Mutating an antibody against a Lacticaseibacillus cysteine desulfurase

The target is cysteine desulfurase from Lacticaseibacillus, possibly a single domain of it.

Target sequence: MALTETVKVLGDSKTYKLSPNVKRYTLMDTGFMRTKNGGFQMERALDPNSPFTSANKLRITVSKDLDKFSMSVTTANGLRAVDIFKSDKTAANVEQYNYVLENLLERQVLAVVD

Starting antibody Fv, numbered sequentially along each chain: VH: QVQLQQSDAELVKPGASVKISCKASGYSTYFEQMHWAKQKPEQGLEWIGYIDPQSGITKYNEKFKGKATLTADKSSSTAYMQLNSLTSEDSAVYFCKRDFRRHWGQGTTLTVSS VL: DIQMTQSPASLSVSVGETVTITCRASENIEEGLAWYQQKQGKSPQLLVYAASILKDGVPSRFSGSGSGTQYSLKINSLQSEDFGSYYCQHSYDYPLTFGGGTRLEIK

Here is the predicted structure of the unmutated complex.
């Protein structure tokens, strides 16, 4: 998945960028893990009752220089993008997605592009 | 508000294992990384590692690999740290915390005595 | 591993004095530093994060500063409730090491 300066998740109405205030400690503080390449990655299952293996998940990857990122919602195995906004069956996914994104905005990891 | 309640003090024999629990009360649909720290009297604080309860991914301070095993039960909002092959050097107060910036449990005193 | 060197190890001071505690990181940690207060028999409590941002509810007599490898916690007009131990911790890379601590005692 390509790292870009702005990202719009499939089906989302908002476009995101990295906050101009993002720092390594901000990523460490919000649940990102260092990757072998020196970048940062987080994953979150979007089903509060399905802890690990069968839930759609949010994945965010940030470059080591904190200038580019990727963000997507996928199936649990990460192989296919999922539009969680399309169906009432994924309404709980959308709620969790919004909760995570609101936290990342508040903590100045991401910012909205308008 | 989230509170972290740790299990009671333990008195154990050398060579035994112990499992310390850390229960998050007020747990919502989002469970942040759980970090663990060790504090021996007059020796300060050491970071042991964390578990991401969403993914099950752990990270350990190399000093504690093989000594500590971190697990979590998302359905009960409880994180665990198992300490193996106990010696007197493992006698300490052990803390859990949700985020190294946020909230600490009350501590669990472990005494390893023959 | 990033080593955090905290000084002084202990300090005897009187109420009303101004105290400065320092932490030096063995490499640039880009302001990824927190300060904790620990009173005897209690768990640590966050005072400052991001080197200089005061946690909500912490008295304004506490302030953090620094960049790169050099960081300080300052306590103006020390109060009796400020005695205890203080620790820095970085969040730049694993392991997330602590400074050795500073025990602040009443003179």
């Amino acid at each position: 998945m390509a790292l870009t300066e702005t990202v719009k998740v499939l089906g989302d109405s908002k476009t995101y960028k990295l906050s101009p205030n993002v720092k390594r400690y901000t990523l460490m503080d919000t649940g990102f893990m260092r990757t072998k390449n020196g970048g940062f990655q987080m994953e979150r299952a979007l089903d509060p009752n399905s802890p690990f293996t069968s839930a759609n998940k949010l994945r965010i990857t940030v470059s080591k220089d904190l200038d580019k990122f990727s963000m997507s919602v996928t199936t649990a195995n990460g192989l296919r993008a999922v539009d969680i906004f399309k169906s009432d069956k994924t309404a709980a996914n959308v709620e969790q997605y919004n909760y995570v994104l609101e936290n990342l905005l508040e903590r100045q990891v991401l910012a909205v592009v308008d | 508000q989230v509170q972290l309640q740790q299990s009671d003090a333990e008195l154990v024999k050398p060579g035994a294992s112990v499992k310390i629990s850390c229960k998050a009360s007020g747990y919502s649909t989002y469970f942040e990384q759980m970090h663990w720290a060790k504090q021996k009297p007059e020796q300060g604080l050491e970071w042991i590692g964390y578990i991401d309860p969403q993914s099950g991914i752990t990270k350990y301070n190399e000093k504690f690999k093989g000594k500590a095993t971190l697990t979590a039960d998302k359905s009960s909002s409880t994180a665990y740290m198992q300490l193996n092959s106990l010696t007197s050097e493992d006698s300490a107060v052990y803390f859990c915390k949700r985020d190294f910036r946020r909230h600490w449990g009350q501590g669990t005193t472990l005494t390893v005595s023959s | 591993d990033i080593q955090m060197t905290q000084s002084p190890a202990s300090l005897s001071v009187s109420v009303g004095e101004t105290v400065t505690i320092t932490c030096r990181a063995s490499e640039n940690i880009e302001e990824g530093l927190a300060w904790y207060q620990q009173k005897q028999g209690k768990s640590p409590q966050l005072l400052v994060y991001a080197a200089s941002i005061l946690k909500d509810g912490v008295p304004s007599r506490f302030s953090g500063s620094g960049s790169g490898t050099q960081y300080s916690l300052k306590i103006n007009s020390l109060q009796s409730e400020d005695f205890g131990s203080y620790y820095c911790q970085h969040s730049y890379d694993y392991p997330l090491t602590f400074g050795g601590g500073t025990r602040l005692e009443i003179k």

Every structure and binding outcome here is computed, and none is measured.

The first step is H:Tyr30Leu + L:Gly32Asp (H: and L: mark the antibody's heavy and light chains, and unprefixed residues are the target's). H:Tyr30, in CDR-H1, rests against Tyr99, while L:Gly32, in CDR-L1, grazes Tyr25. With both mutations, predicted binding drops sharply. The model cannot place the variant reliably. Losing a ring or adding a charged side chain beside Tyr25 could each be responsible.

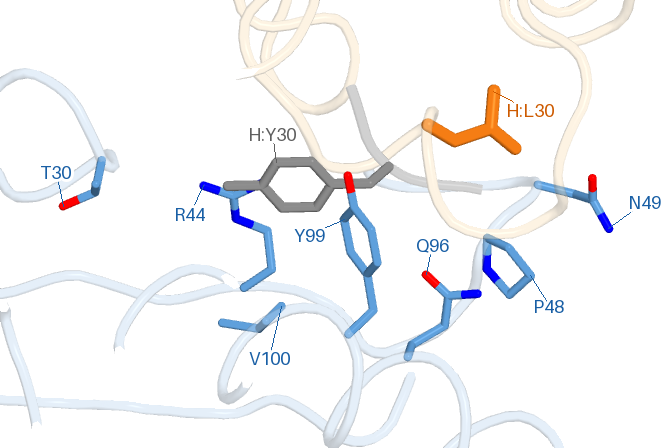
H:Tyr30Leu near Arg44, Gln96 and Tyr99, with the old side chain gray, the new one orange and target residues blue. Only one of the repeated predictions is pictured each time, with dashes for its possible hydrogen bonds; the text follows the consensus of the predictions, so the two can differ.

Next comes H:Asp52Asn, at a CDR-H2 aspartate that forms a salt bridge with Arg44. According to the structural model, it decreases binding. No dependable pose emerges. Asparagine keeps the shape of aspartate but lacks its charge, so the charge is probably what matters.

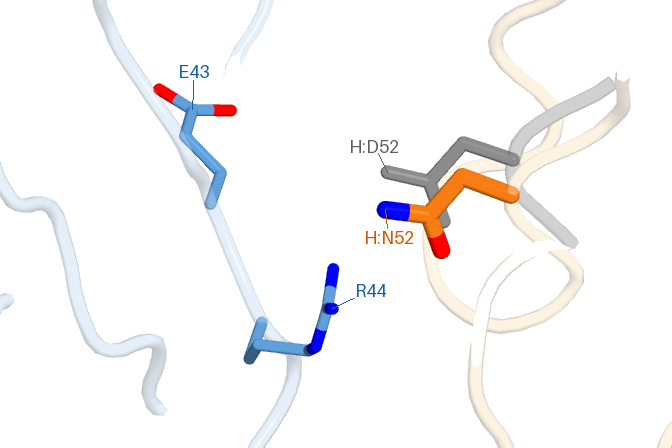
H:Asp52Asn with Glu43 and Arg44.

L:Tyr92Gly removes a CDR-L3 ring that lies against Arg24. Relative to the baseline, the best design so far, it is predicted to bind about the same, and it is not kept. The glycine only brushes Met28 and Arg34, while H:Arg102 gains a salt bridge with Asp29. The ring seems dispensable, or its loss is offset.

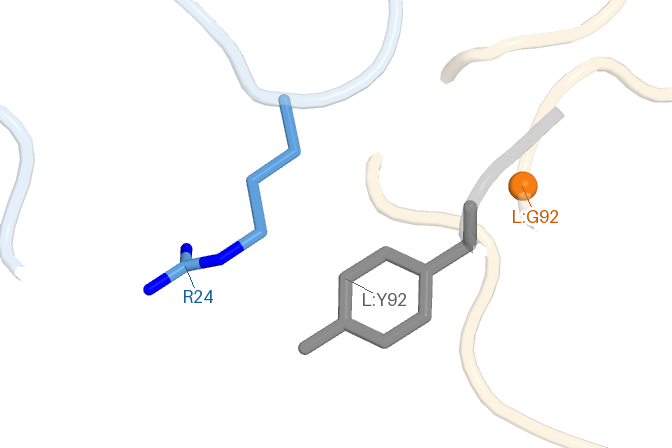
L:Tyr92Gly beside Arg24.

H:Asp99Lys reverses the charge of a CDR-H3 residue paired with Arg107. The predicted verdict is a loss. The variant's position on the target is uncertain, but a lysine here would plausibly repel the arginine that the aspartate attracts.

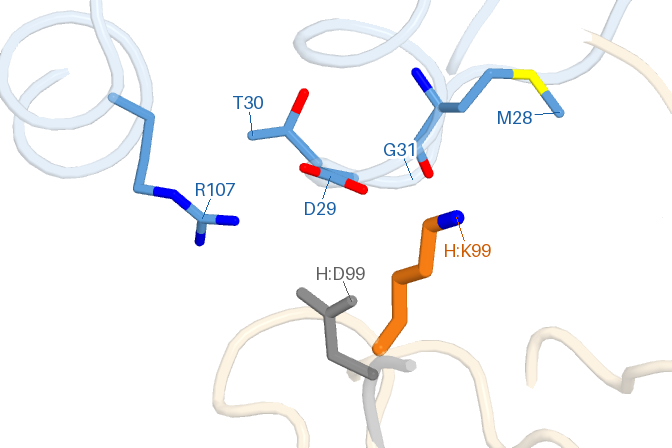
H:Asp99Lys laid onto the earlier design's pose, near Asp29, Thr30 and Arg107.

H:Ile57Lys + L:Ser91Met changes a CDR-H2 residue touching Met33 and a CDR-L3 serine that skims Arg24, Tyr25, Met28 and Asp29. The model estimates that the pair boosts binding, and it becomes the baseline. H:Lys57 still touches Met33, and L:Met91 settles against Tyr25 and Met28. A longer, nonpolar side chain may fill space the serine leaves empty, though neither mutation is tested alone.

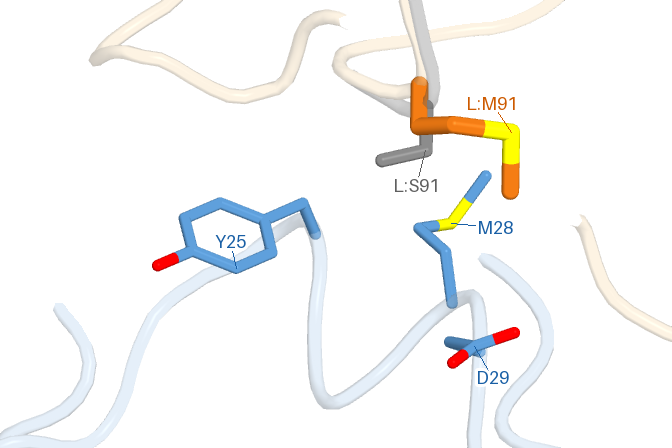
L:Ser91Met with Tyr25, Met28 and Asp29.

H:Ser28Phe + H:Gln33Phe puts two rings into CDR-H1. The serine has no consistent contact, and the glutamine just reaches Met28, Gly31, Phe32 and Met33. With both rings present, the antibody's hold is predicted to tighten, and both carry forward. H:Phe28 meets Tyr99, and H:Phe33 covers Gly31 and Met33. The pose also shifts: H:Phe31 reaches Tyr99, while H:Lys57 leaves Met33 and L:Asp93 loses its salt bridge with Arg34. Burying more nonpolar surface is a likely benefit, but the credit cannot be divided.

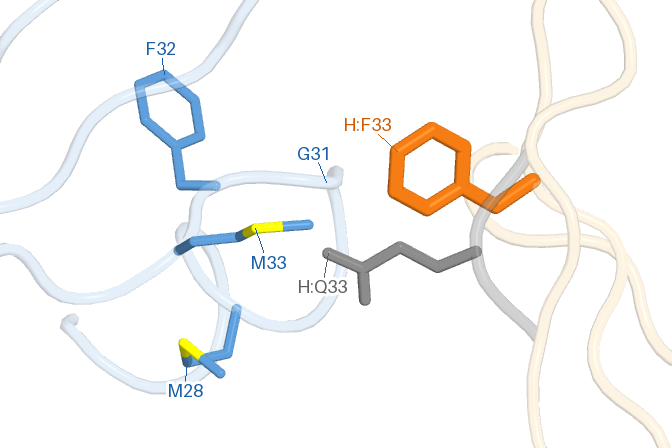
H:Gln33Phe with Met28, Gly31, Phe32 and Met33.

In H:Arg101Ser + L:Met91Trp, the CDR-H3 arginine only glances off Glu106, whereas the methionine lies against Tyr25, Met28 and Asp29. Binding falls steeply, per the model. The serine makes no lasting contact, and the tryptophan keeps Tyr25 and Asp29 but loses Met28. Its rigid ring may fit poorly, although removing the arginine could also contribute.

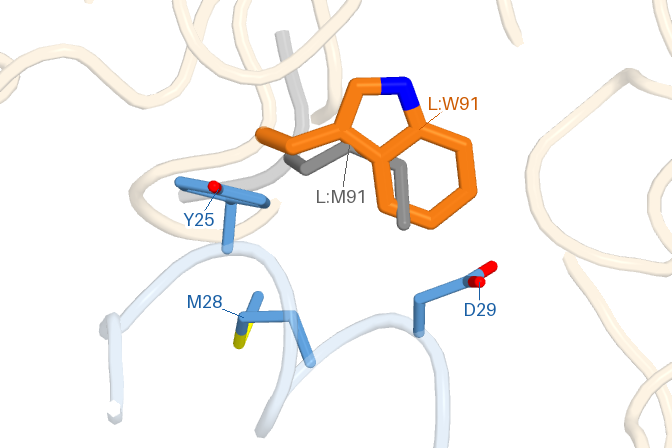
L:Met91Trp with Tyr25, Met28 and Asp29.

H:Asp99Tyr replaces an aspartate that, in the current pose, sits near the like charge of Asp29. The structural model says it weakens binding. The tyrosine hardly reaches Asp29, and L:Glu30 and L:Met91 lose their packing against Arg24 and Met28, respectively. The bulky ring may disturb neighboring contacts enough to outweigh any relief from repulsion.

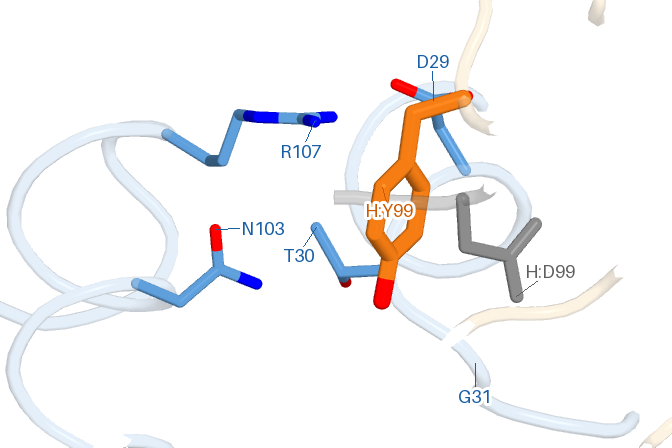
H:Asp99Tyr near Asp29, Thr30, Asn103 and Arg107.

L:Glu30Lys flips a CDR-L1 charge that bridges to both Arg24 and Arg34. Compared with the baseline, it is expected to bind far worse. The model finds no convincing placement, which fits a positive side chain being pushed away by two arginines.

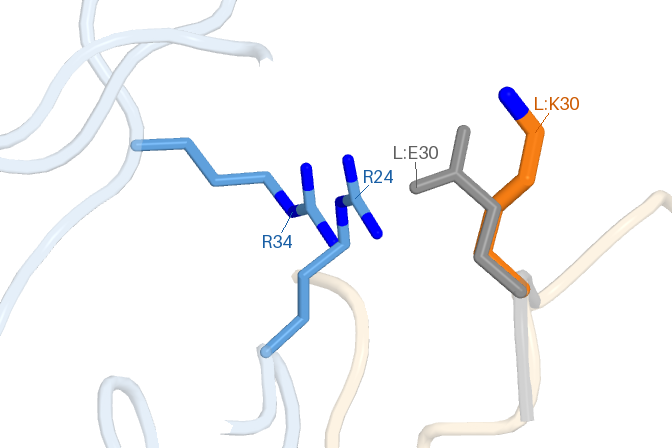
L:Glu30Lys laid onto the earlier design's pose, with Arg24 and Arg34.

The following step is H:Phe28Tyr + H:Asp99Tyr + L:Glu31Ser + L:Tyr49Phe. H:Phe28 touches Tyr99, and H:Asp99 is near Asp29. L:Glu31, in CDR-L1, grazes Tyr25, and the framework residue L:Tyr49 leans on it. The computed verdict is a large loss. There is no trustworthy pose to inspect. H:Asp99Tyr is unfavorable alone and may contribute, but the other three cannot be judged separately.

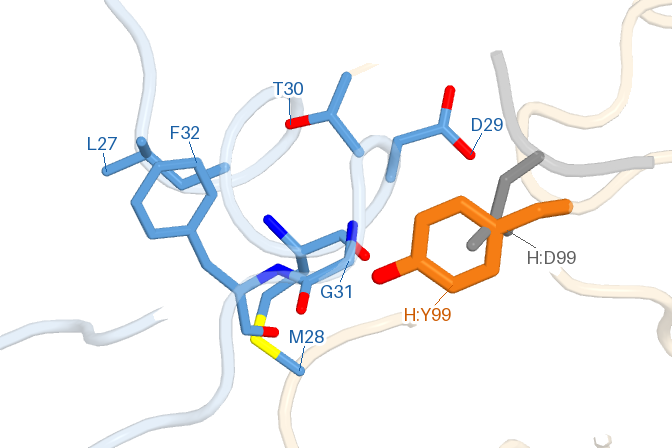
H:Asp99Tyr laid onto the earlier design's pose, near Met28, Asp29, Thr30 and Gly31.

H:Phe31Leu trims a CDR-H1 residue that contacts Tyr99 and makes a backbone hydrogen bond to Arg44. The model estimates that it improves binding, so it joins the baseline. Leucine keeps both contacts and adds Gln96, while the framework residue H:Lys74 gains a salt bridge with Asp47. A compact, branched side chain seems to sit against this target helix better than a flat ring.

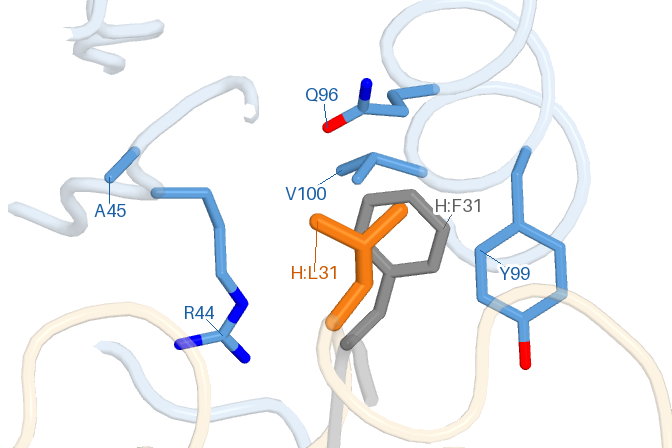
H:Phe31Leu with Arg44, Gln96, Tyr99 and Val100.

L:Ile53Lys alters a CDR-L2 residue resting on Lys23. With it in place, the hold is expected to loosen. The new lysine has no stable contact with the target. It probably gives up nonpolar packing while bringing a like charge toward Lys23.

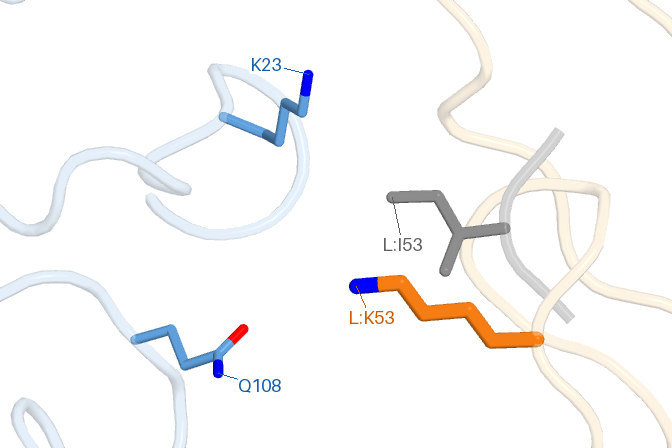
L:Ile53Lys with Lys23 and Gln108.

H:Leu31Phe + L:Tyr92Phe restores the earlier heavy-chain ring and removes a light-chain hydroxyl. H:Leu31 contacts Arg44, Gln96 and Tyr99, while L:Tyr92 now lies against Arg34 and bonds to it through the backbone. Modelled binding drops a long way. L:Phe92 keeps its contacts, but H:Phe31 merely brushes Arg44, and H:Phe28 loses Glu95. Undoing the favorable leucine is the likelier cause, though the missing hydroxyl may add to it.

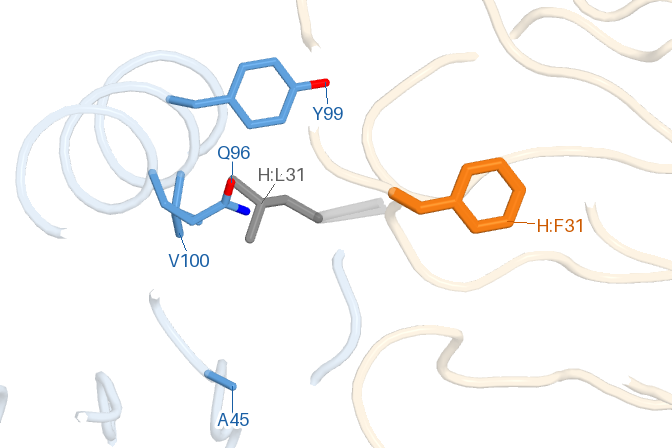
H:Leu31Phe with Ala45, Gln96, Tyr99 and Val100.

Then comes H:Thr29Phe + H:Asp99Met + L:Ser52Thr + L:Tyr92Leu. H:Thr29, in CDR-H1, and L:Ser52, in CDR-L2, make no regular target contacts. In this baseline, H:Asp99 has a salt bridge with Arg44 and a backbone hydrogen bond to Arg107, and L:Tyr92 contacts Arg34. According to the model, the combination increases binding, and all four are kept.

H:Met99 nestles against Asp29 and Thr30, while L:Leu92 skims Arg24, Tyr25 and Met28. H:Phe29 and L:Thr52 stay off the target. H:Tyr30 takes over the backbone bond to Arg44 from H:Leu31 and gains Pro48 and Gln96. Neutral, flexible methionine may suit a spot where lysine and tyrosine fare poorly, but no single mutation can claim the gain.

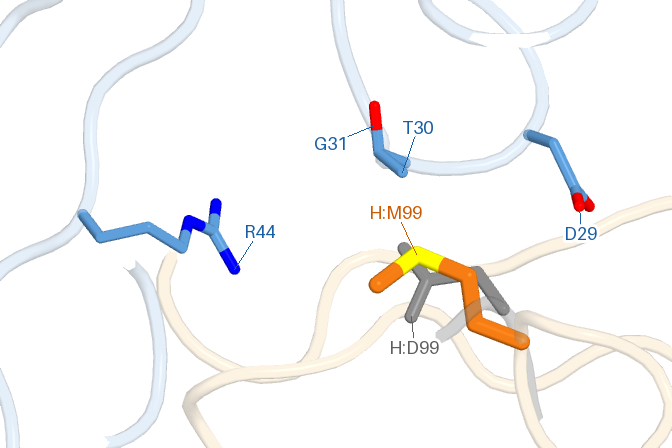
H:Asp99Met with Asp29, Thr30, Gly31 and Arg44.

H:Leu31Tyr replaces a leucine now surrounded by Arg44, Gln96, Tyr99 and Val100. Relative to the baseline, it is predicted to bind worse. The tyrosine keeps those neighbors and adds hydrogen bonds to Gln96 and the Ala45 backbone. However, H:Phe28 loses Glu95 and H:Tyr30 loses Gln96. The larger ring may make its own contacts at the expense of the rest of the loop.

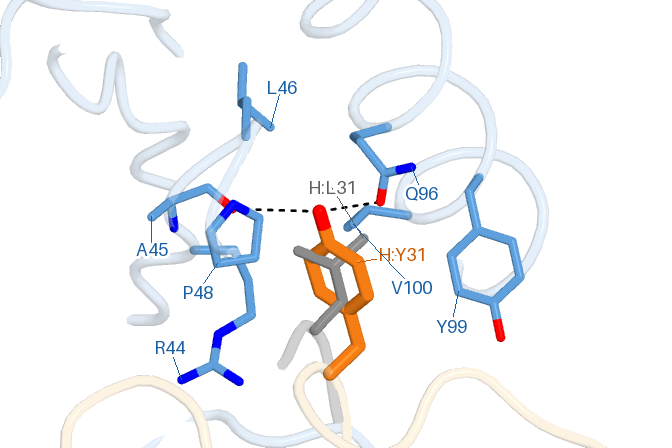
H:Leu31Tyr with Arg44, Ala45, Gln96, Tyr99 and Val100.

H:Leu31Asn puts a polar side chain of similar size among the same four target residues. The predicted verdict is a loss. Asparagine hydrogen-bonds to Gln96 but gives up the leucine's packing, and H:Phe28 again loses Glu95. Together with the ring variants, this suggests that the site favors both moderate size and nonpolar character.

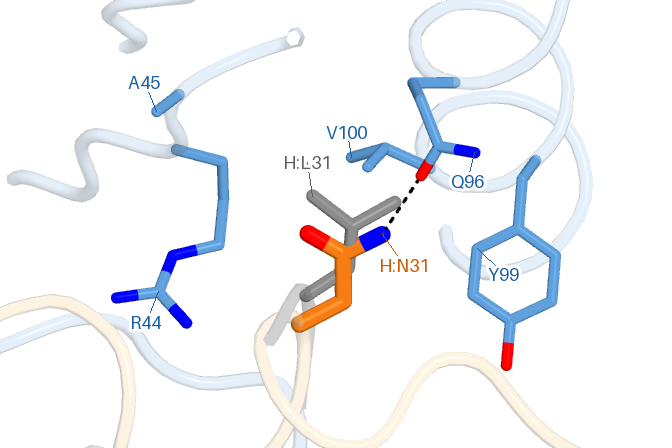
H:Leu31Asn with Arg44, Gln96, Tyr99 and Val100.

L:Glu31Asp shortens a side chain that now forms a salt bridge with Lys23. The model estimates little change in binding, and the baseline stands. The aspartate loses that bridge but makes a backbone hydrogen bond with Tyr25, which may be a roughly even trade.

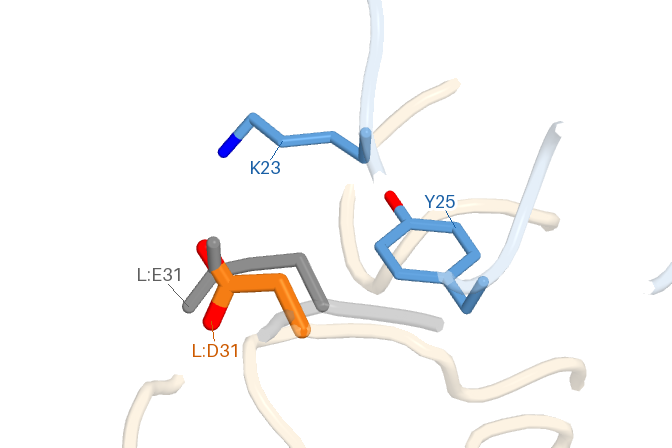
L:Glu31Asp with Lys23 and Tyr25.

H:Tyr50Leu swaps out a CDR-H2 ring lying on Met33. With leucine there, the hold is expected to stay about level, and the mutation is not adopted. The leucine scarcely reaches Met33, but H:Lys59 now contacts that residue, perhaps making up the difference.

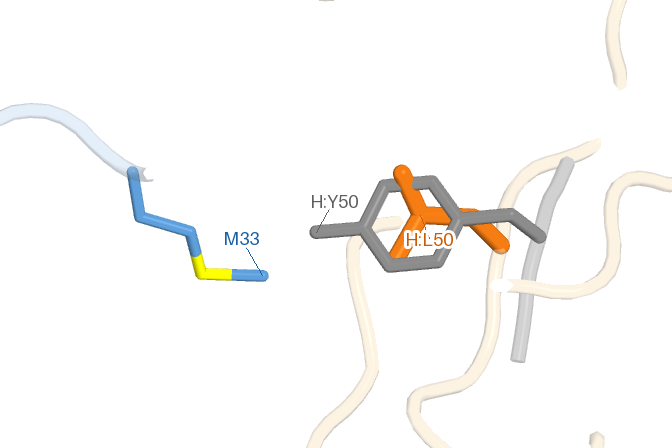
H:Tyr50Leu beside Met33.

The best design carries H:Ser28Phe + H:Thr29Phe + H:Phe31Leu + H:Gln33Phe + H:Ile57Lys + H:Asp99Met + L:Ser52Thr + L:Ser91Met + L:Tyr92Leu. It is predicted to bind far better than the starting antibody, and the model is confident about its interface.

Final sequence: VH: QVQLQQSDAELVKPGASVKISCKASGYFFYLEFMHWAKQKPEQGLEWIGYIDPQSGKTKYNEKFKGKATLTADKSSSTAYMQLNSLTSEDSAVYFCKRMFRRHWGQGTTLTVSS VL: DIQMTQSPASLSVSVGETVTITCRASENIEEGLAWYQQKQGKSPQLLVYAATILKDGVPSRFSGSGSGTQYSLKINSLQSEDFGSYYCQHMLDYPLTFGGGTRLEIK

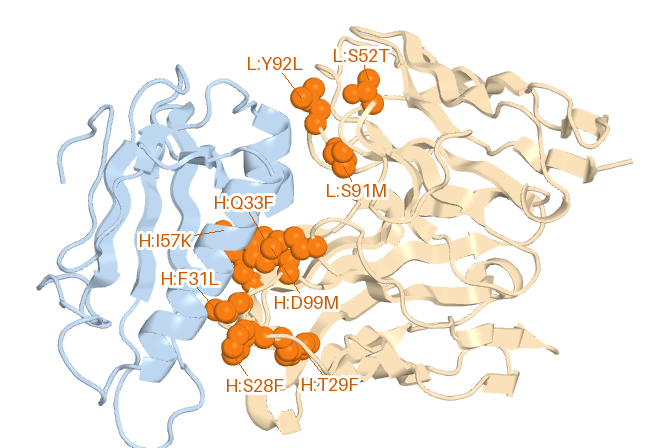
The final complex, with the target pale blue, the antibody pale orange and side chains that differ from the start as orange spheres.

The predictions favor a largely nonpolar CDR-H1 against the target helix carrying Glu95, Gln96, Tyr99 and Val100. H:Phe28 and H:Tyr30 supply rings, and H:31 does best with leucine, ahead of phenylalanine, tyrosine and asparagine. Extra hydrogen bonds there do not appear to repay disturbed packing.

Elsewhere, H:Phe33 covers Gly31 and Met33, H:Met99 lies on Asp29 and Thr30, and H:Phe100 reaches Thr30, Asn103 and Arg107. On the light chain, L:Ala50 meets Tyr25 and L:Tyr94 meets Met28. Flexible methionine at H:99 and L:91 features in improved designs, while large rings there appear only in poorer ones. Those methionines and the new phenylalanines all arrive alongside other mutations, so their individual worth is less certain.

The target's basic residues favor acidic partners. H:Asp52 pairs with Arg44, L:Asp93 with Arg24 and L:Glu31 with Lys23, and L:30 prefers glutamate to lysine. L:31 also accepts aspartate, and the rings at H:50 and L:92 look replaceable. The predictions argue against neutralizing H:Asp52, placing lysine at H:99, L:30 or L:53, and putting a ring or a polar side chain where H:Leu31 sits.